The starting design was a helical minibinder of 76 residues that lay with its second and third helices against the strands and loops of a bacterial TfoX N-terminal domain-containing protein.

Target sequence: MTSNELFESIAAKLLSDETITRKKMFGSTGLSIGGKIFARLVKGKLVVKLPRERVEALTLSGMGEPFDPGHGRLMKAWVAVTATAGDEWLTLAEAARDFVGSEPGR

Starting binder: SEEEIQEELREQLEELHRLLGRFKDVDEDARWRYNLARRALRGELPITKSLVEAVKTFFFLEVPDLERKLREYEAQ

The predicted pose of the binder on its target:
Amino acid sequence: MTSNELFESIAAKLLSDETITRKKMFGSTGLSIGGKIFARLVKGKLVVKLPRERVEALTLSGMGEPFDPGHGRLMKAWVAVTATAGDEWLTLAEAARDFVGSEPGR
Amino acid sequence: SEEEIQEELREQLEELHRLLGRFKDVDEDARWRYNLARRALRGELPITKSLVEAVKTFFFLEVPDLERKLREYEAQ
Repeated sequence: MTSNELFESIAAKLLSDETITRKKMFGSTGLSIGGKIFARLVKGKLVVKLPRERVEALTLSGMGEPFDPGHGRLMKAWVAVTATAGDEWLTLAEAARDFVGSEPGR
Repeated sequence: SEEEIQEELREQLEELHRLLGRFKDVDEDARWRYNLARRALRGELPITKSLVEAVKTFFFLEVPDLERKLREYEAQ
């Protein structure tokens, strides 16, 4: 199963919840809750927003690294999770959905 | 054409630079990308698809938090 096929399988599962939508951004599509993106597929990796402590833990374990959208400035609450950790992708995407969905709107 | 692509990239970057300007004083990462965009628009860096995508990705992913930080700053 390719990383794209895995991501789309996860997206199909999460999109069964009416509060989850796809949101288009710069030629790609992310998963959104309440207008806030929580998960994307980028260069074969799952990019999700999580508490900084979780991002750090995933980095230390070797499952991921802080996300760099380009030009060398990291986004510290976003982790890029490797496809070799693909068995964890659904759990992490669900955690990101819950984290982003609980963020204050104000 | 190459000229059309370059013009479109510049227009997108101009808009992103304007949008980021609202947050440059309340978020270090927004300020960094505001300055990156400004340098490219001044011709100090090439305007590439990867540069525009990096700035746009940051903005799209972070705007809810940036708006919250701006409101908190203005309430002080």

From the binder's third helix, Leu61 reached into a hydrophobic pocket formed by the target's Met25, Ile37, Phe67, Met75 and Trp78, with binder Thr57 and Phe58 alongside. The second helix faced the target loop bearing His71 and Arg73. All structures and binding effects described here were computed, and would need to be confirmed by experiment. Each candidate was compared with the incumbent, the best design up to that point.

## Candidate 1: position 33

Replacing arginine 33 with tryptophan in the second helix was predicted to be beneficial. The arginine had donated a hydrogen bond to the backbone of target Arg73, but had also brought like charges together. Tryptophan gave up that bond and lay against target Pro69, His71 and Arg73, so relief of repulsion and broader packing probably both helped. This candidate became the incumbent.

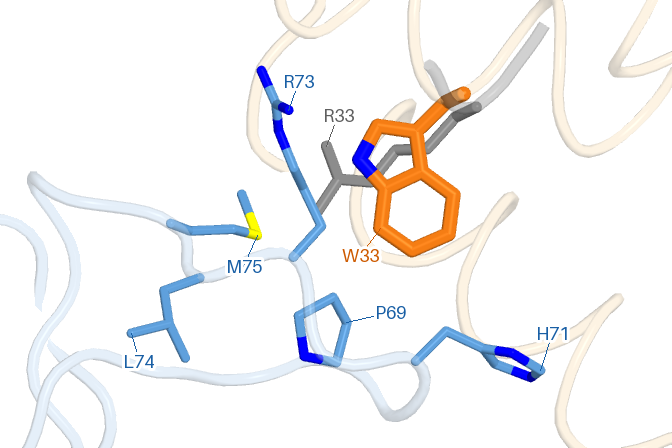
Arginine 33 (gray) to tryptophan (orange), with target Pro69, His71, Arg73, Leu74 and Met75 in blue. Each close-up shows one of several predicted models, with close polar atoms joined by dashes; the text counts only contacts that most of the models share.

## Candidate 2: positions 33, 51, 60 and 68

Changing tryptophan 33 to phenylalanine, leucine 51 to arginine, phenylalanine 60 to leucine and arginine 68 to lysine made predicted affinity much lower. Phe33 no longer reached target His71, although Arg51 formed a backbone hydrogen bond with that residue. Position 60 traded target Phe26 for Met25, and position 68 lost target Pro104. The decline could not be assigned to any single replacement, and none was kept.

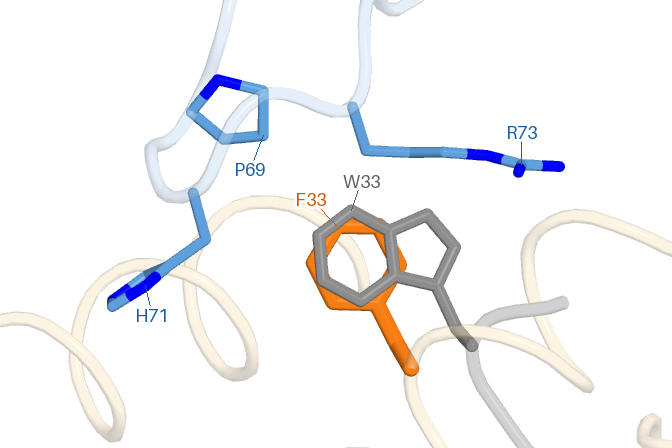
Tryptophan 33 to phenylalanine, beside target Pro69, His71 and Arg73.

## Candidate 3: position 61

The replacement of leucine 61 by lysine was predicted to impair binding severely. Leucine had occupied the hydrophobic pocket, whereas the lysine variant could not be placed reliably on the target. Burying a charge among methionines and aromatic rings was the likely obstacle, and the incumbent stood.

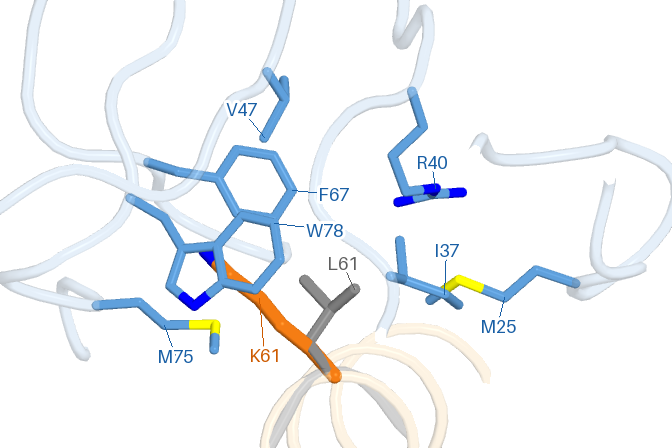
Leucine 61 to lysine, overlaid on the earlier pose among target Met25, Ile37, Phe67, Met75 and Trp78.

## Candidate 4: position 71

Changing arginine 71 to histidine, late in the third helix, was predicted to be neutral and was not retained. The arginine's hydrogen bond to the backbone of target Gly105 disappeared, and histidine made no lasting contact. That bond, near the end of the target chain, apparently contributed little.

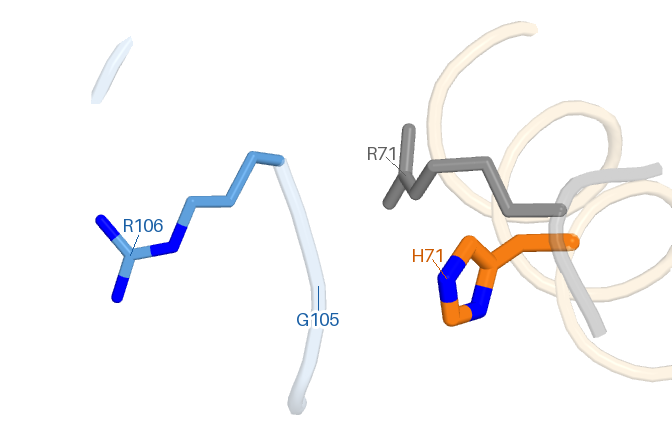
Arginine 71 to histidine, near target Gly105 and Arg106.

## Candidate 5: position 58

With phenylalanine 58 changed to glutamate, the design was far less likely to bind, by the model. The ring had rested on target Met75, and no dependable arrangement emerged for the variant. A carboxylate was presumably a poor partner for the nonpolar methionine. Phenylalanine stayed.

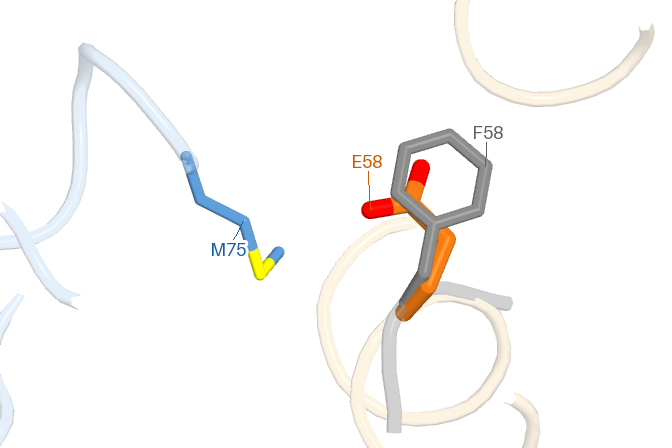
Phenylalanine 58 to glutamate, beside target Met75.

## Candidate 6: position 50

Changing serine 50 to glutamate, early in the third helix, left predicted affinity about the same. Both side chains only grazed target His71, suggesting a peripheral site where solvent could accommodate a charge. The incumbent was unchanged.

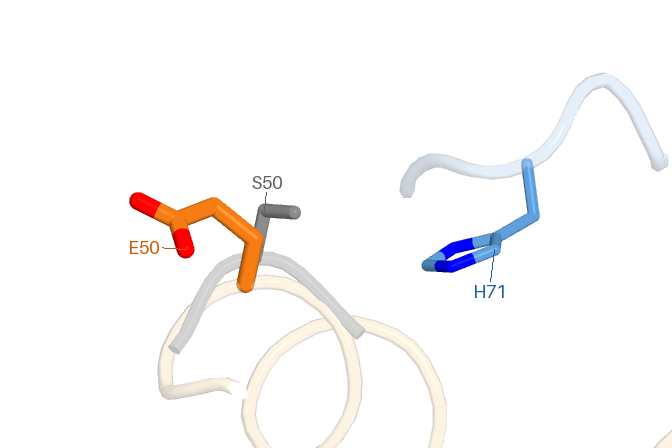
Serine 50 to glutamate, near target His71.

## Candidate 7: position 19

Shortening leucine 19 to alanine in the first helix was predicted to be deleterious, and the leucine was kept. Neither residue touched the target consistently, yet binder Arg68 lost its contact with target Pro104. Local contacts did not explain the result, though the leucine may have helped hold the binder's helices in place.

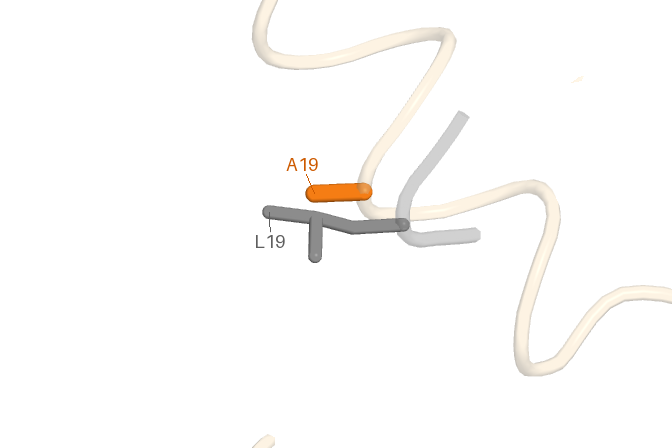
Leucine 19 to alanine, with no target residue near enough to show.

## Candidate 8: position 61

Changing leucine 61 to arginine was predicted to be strongly deleterious. As with lysine, the leucine's packing in the pocket gave way to an uncertain placement of the binder. The long, charged side chain probably suited neither the shape nor the chemistry of the site, and it was discarded.

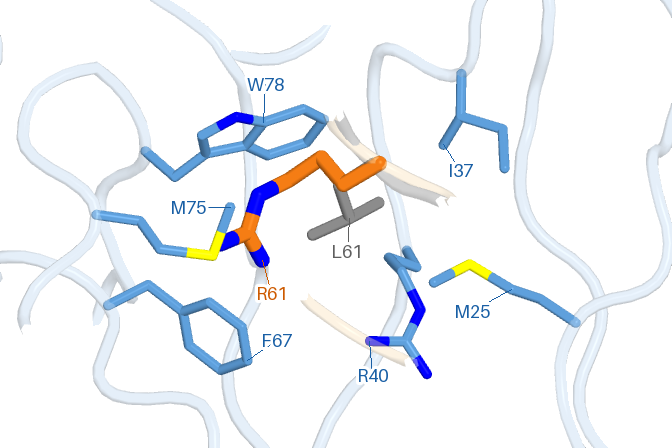
Leucine 61 to arginine, overlaid on the earlier pose among target Met25, Ile37, Arg40, Phe67, Met75 and Trp78.

## Candidate 9: position 56

After lysine 56 was changed to arginine in the third helix, the design was about as likely to bind, by the model. Each residue leaned on target Phe26, and their shared charge and aliphatic stems plausibly made them interchangeable. The incumbent kept its lysine.

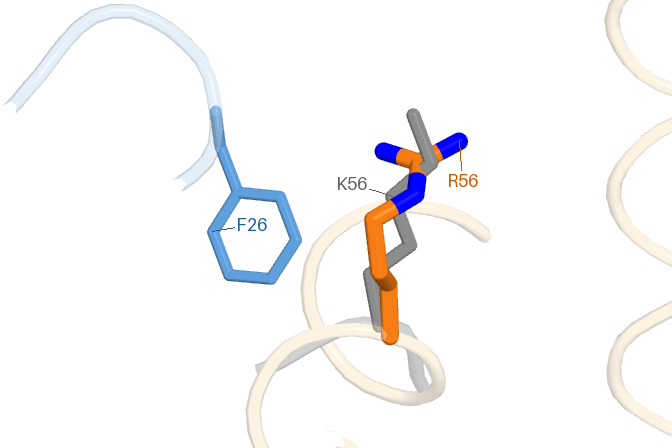
Lysine 56 to arginine, beside target Phe26.

## Candidate 10: position 32

Converting tryptophan 32 to glutamate in the second helix lowered predicted affinity sharply. Packing against target Arg73 was replaced by a salt bridge, while binder Asp29 lost its own bridge to that arginine and binder Leu61 lost target Phe67. Further bridges joined binder Glu62 to target Lys49 and binder Asp65 to target Lys36. The new ion pairs apparently could not make up for the lost packing, and tryptophan remained.

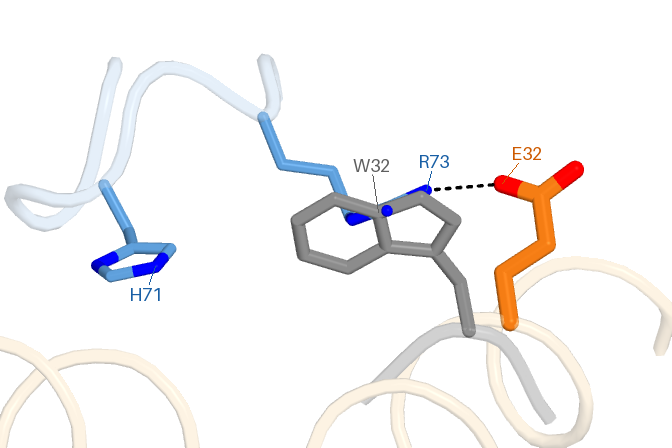
Tryptophan 32 to glutamate, beside target His71 and Arg73.

## Candidate 11: position 58

Changing phenylalanine 58 to lysine was predicted to impair binding greatly and was not adopted. Lysine scarcely reached target Met75, where the ring had packed. Binder Leu16, Leu19 and Phe59 took over target Phe26 from binder Phe60, while binder Trp33 and Leu61 lost target Pro69 and Met25, respectively. With both charges faring badly, the position appeared to need a nonpolar surface.

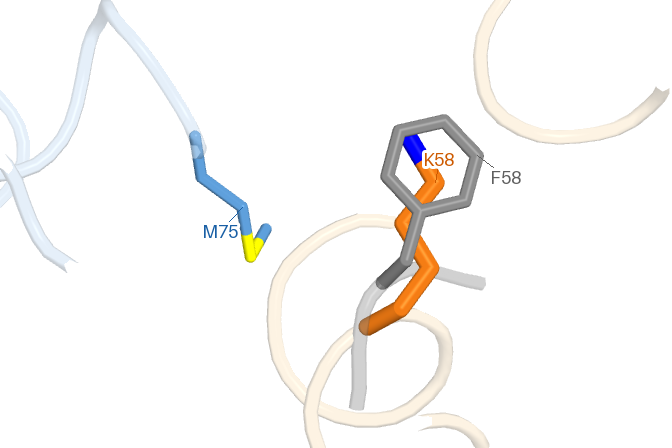
Phenylalanine 58 to lysine, beside target Met75.

## Candidate 12: position 61

Predicted affinity was much lower when leucine 61 was changed to isoleucine. The isomer still touched target Met25, Met75 and Trp78 but missed Ile37 and Phe67, and a new salt bridge from binder Asp65 to target Lys36 did not compensate. Isoleucine branches closer to the backbone, so the pocket seemed to select for shape as well as hydrophobicity. Leucine was retained.

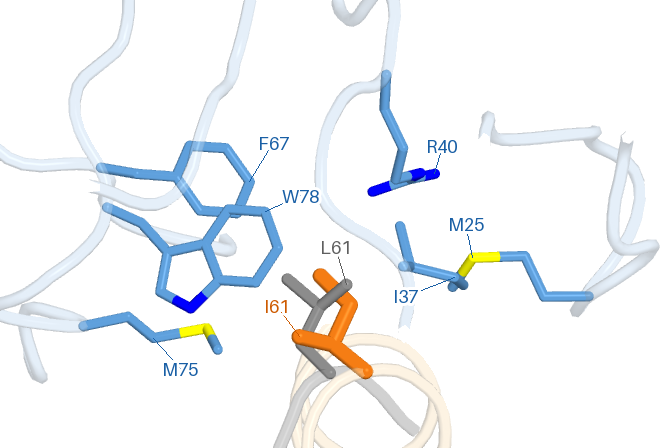
Leucine 61 to isoleucine, among target Met25, Ile37, Phe67, Met75 and Trp78.

## Candidate 13: position 64

Changing proline 64 to glycine in the third helix was predicted to improve binding. Proline had pressed against target Lys36, whereas glycine only brushed Gly35 and Lys36. The binder's Glu15, Leu16 and Leu19 now met target Phe26, which binder Phe60 left. Binder Leu61 also lost target Met25, and binder Asp65 lost its bridge to target Lys49. Removing a rigid proline may have let the helices settle differently. This became the incumbent, carrying Trp33 and Gly64.

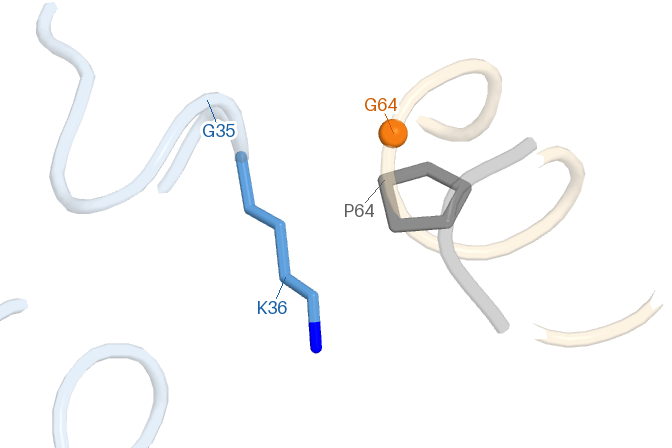
Proline 64 to glycine, near target Gly35 and Lys36.

## Candidate 14: position 61

Changing leucine 61 to valine made the design much less likely to bind, by the model. Valine kept target Ile37 and Trp78 but lost Phe67 and Met75, and binder Glu15 and Leu36 parted from target Phe26 and His71, respectively. Shorter than leucine and branched like isoleucine, valine probably underfilled the pocket. The incumbent held.

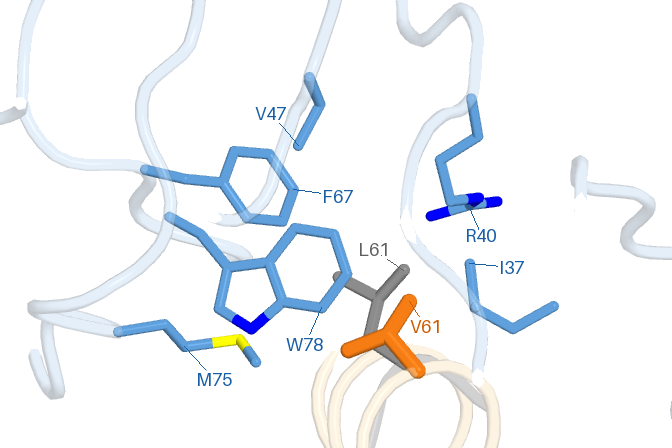
Leucine 61 to valine, among target Ile37, Phe67, Met75 and Trp78.

## Candidate 15: positions 15, 59, 62 and 68

The combination of glutamate 15 to glutamine, phenylalanine 59 to methionine, glutamate 62 to serine and arginine 68 to phenylalanine was predicted to be beneficial. Arg68 had sat near the like charge of target Lys36, whereas Phe68 lay against target Pro104 and Gly105. The other sites shed contacts: Gln15 left target Phe26, and Met59 kept Phe26 but lost Met25. Ser62 only skimmed target Met75, giving up the glutamate's packing there, its bridge to target Lys49 and its hydrogen bond to target Trp78.

Elsewhere, binder Val63 gained target Met25 and binder Asp65 recovered its bridge to Lys49, while binder Phe60 lost target Lys23 and Lys24 and binder Leu61 lost target Ile37. Exchanging repulsion for packing at position 68 may have helped, but no replacement was tested alone. All four passed into the new incumbent.

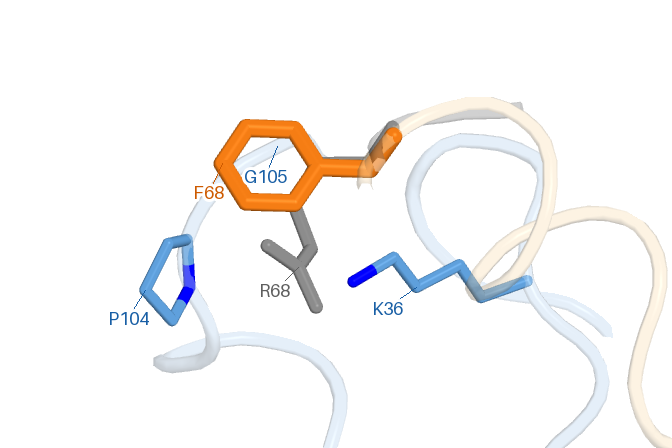
Arginine 68 to phenylalanine, near target Lys36, Pro104 and Gly105.

## Candidate 16: position 29

Trimming aspartate 29 to alanine in the second helix was predicted to be neutral and was not carried forward. A salt bridge to target Arg73 dwindled to a glancing contact. The ion pair may have returned little more than the cost of stripping water from its charges.

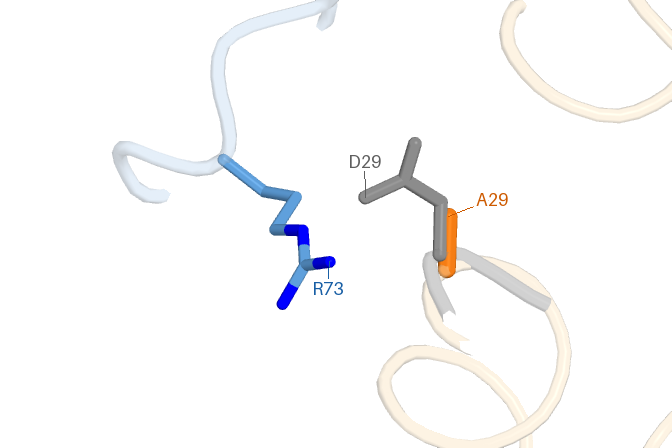
Aspartate 29 to alanine, beside target Arg73.

## Candidate 17: position 28

Predicted affinity was essentially unchanged when glutamate 28 was switched to arginine in the second helix. Glutamate had hardly met target Arg73, while arginine placed a positive charge near both Arg52 and Arg73 of the target. Solvent perhaps screened the repulsion at this edge. The incumbent remained.

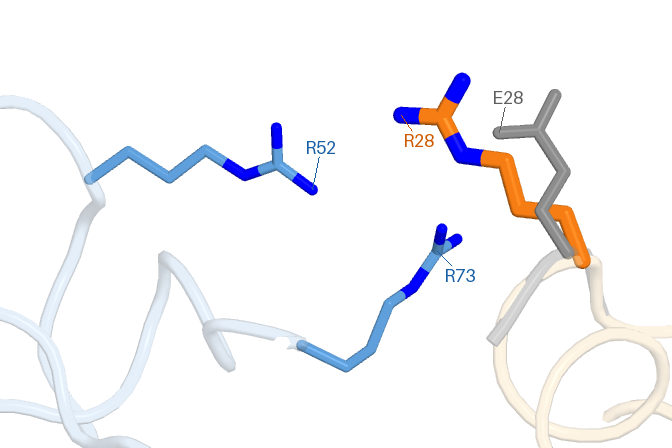
Glutamate 28 to arginine, near target Arg52 and Arg73.

## The final design and what the target favored

Candidate 15 was the best overall, with a confidently modelled interface and much higher predicted affinity than the starting design. It differed from the start by Gln15, Trp33, Met59, Ser62, Gly64 and Phe68.

Final binder: SEEEIQEELREQLEQLHRLLGRFKDVDEDARWWYNLARRALRGELPITKSLVEAVKTFMFLSVGDLEFKLREYEAQ

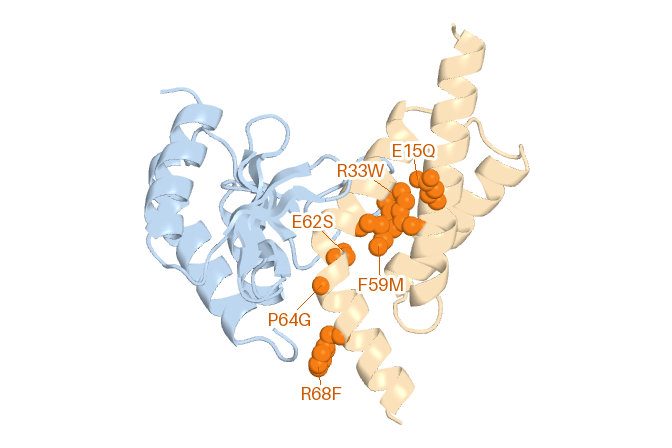
The final complex, with the target in pale blue, the binder in pale orange and the side chains that differ from the start as orange spheres.

The predictions favored a closely fitted nonpolar center, with leucine at binder position 61 against target Phe67, Met75 and Trp78, and phenylalanine at 58 against Met75. Along the target loop from Pro69 to Arg73, they favored tryptophans at binder positions 32 and 33. They also preferred glycine to proline at 64, and leucine to alanine at 19, which ended up against target Phe26. In the final model, binder Phe60 spread across the target's strands and binder Phe68 covered target Pro104 and Gly105, although neither contribution was isolated.

Binder positions 28, 29, 50, 56 and 71 tolerated the replacements tried, and individual polar contacts at the rim seemed to matter little. The changes to avoid, by the model, were a charge at 58, a positive or beta-branched side chain at 61, and the exchange of aromatic packing at 32 for a salt bridge.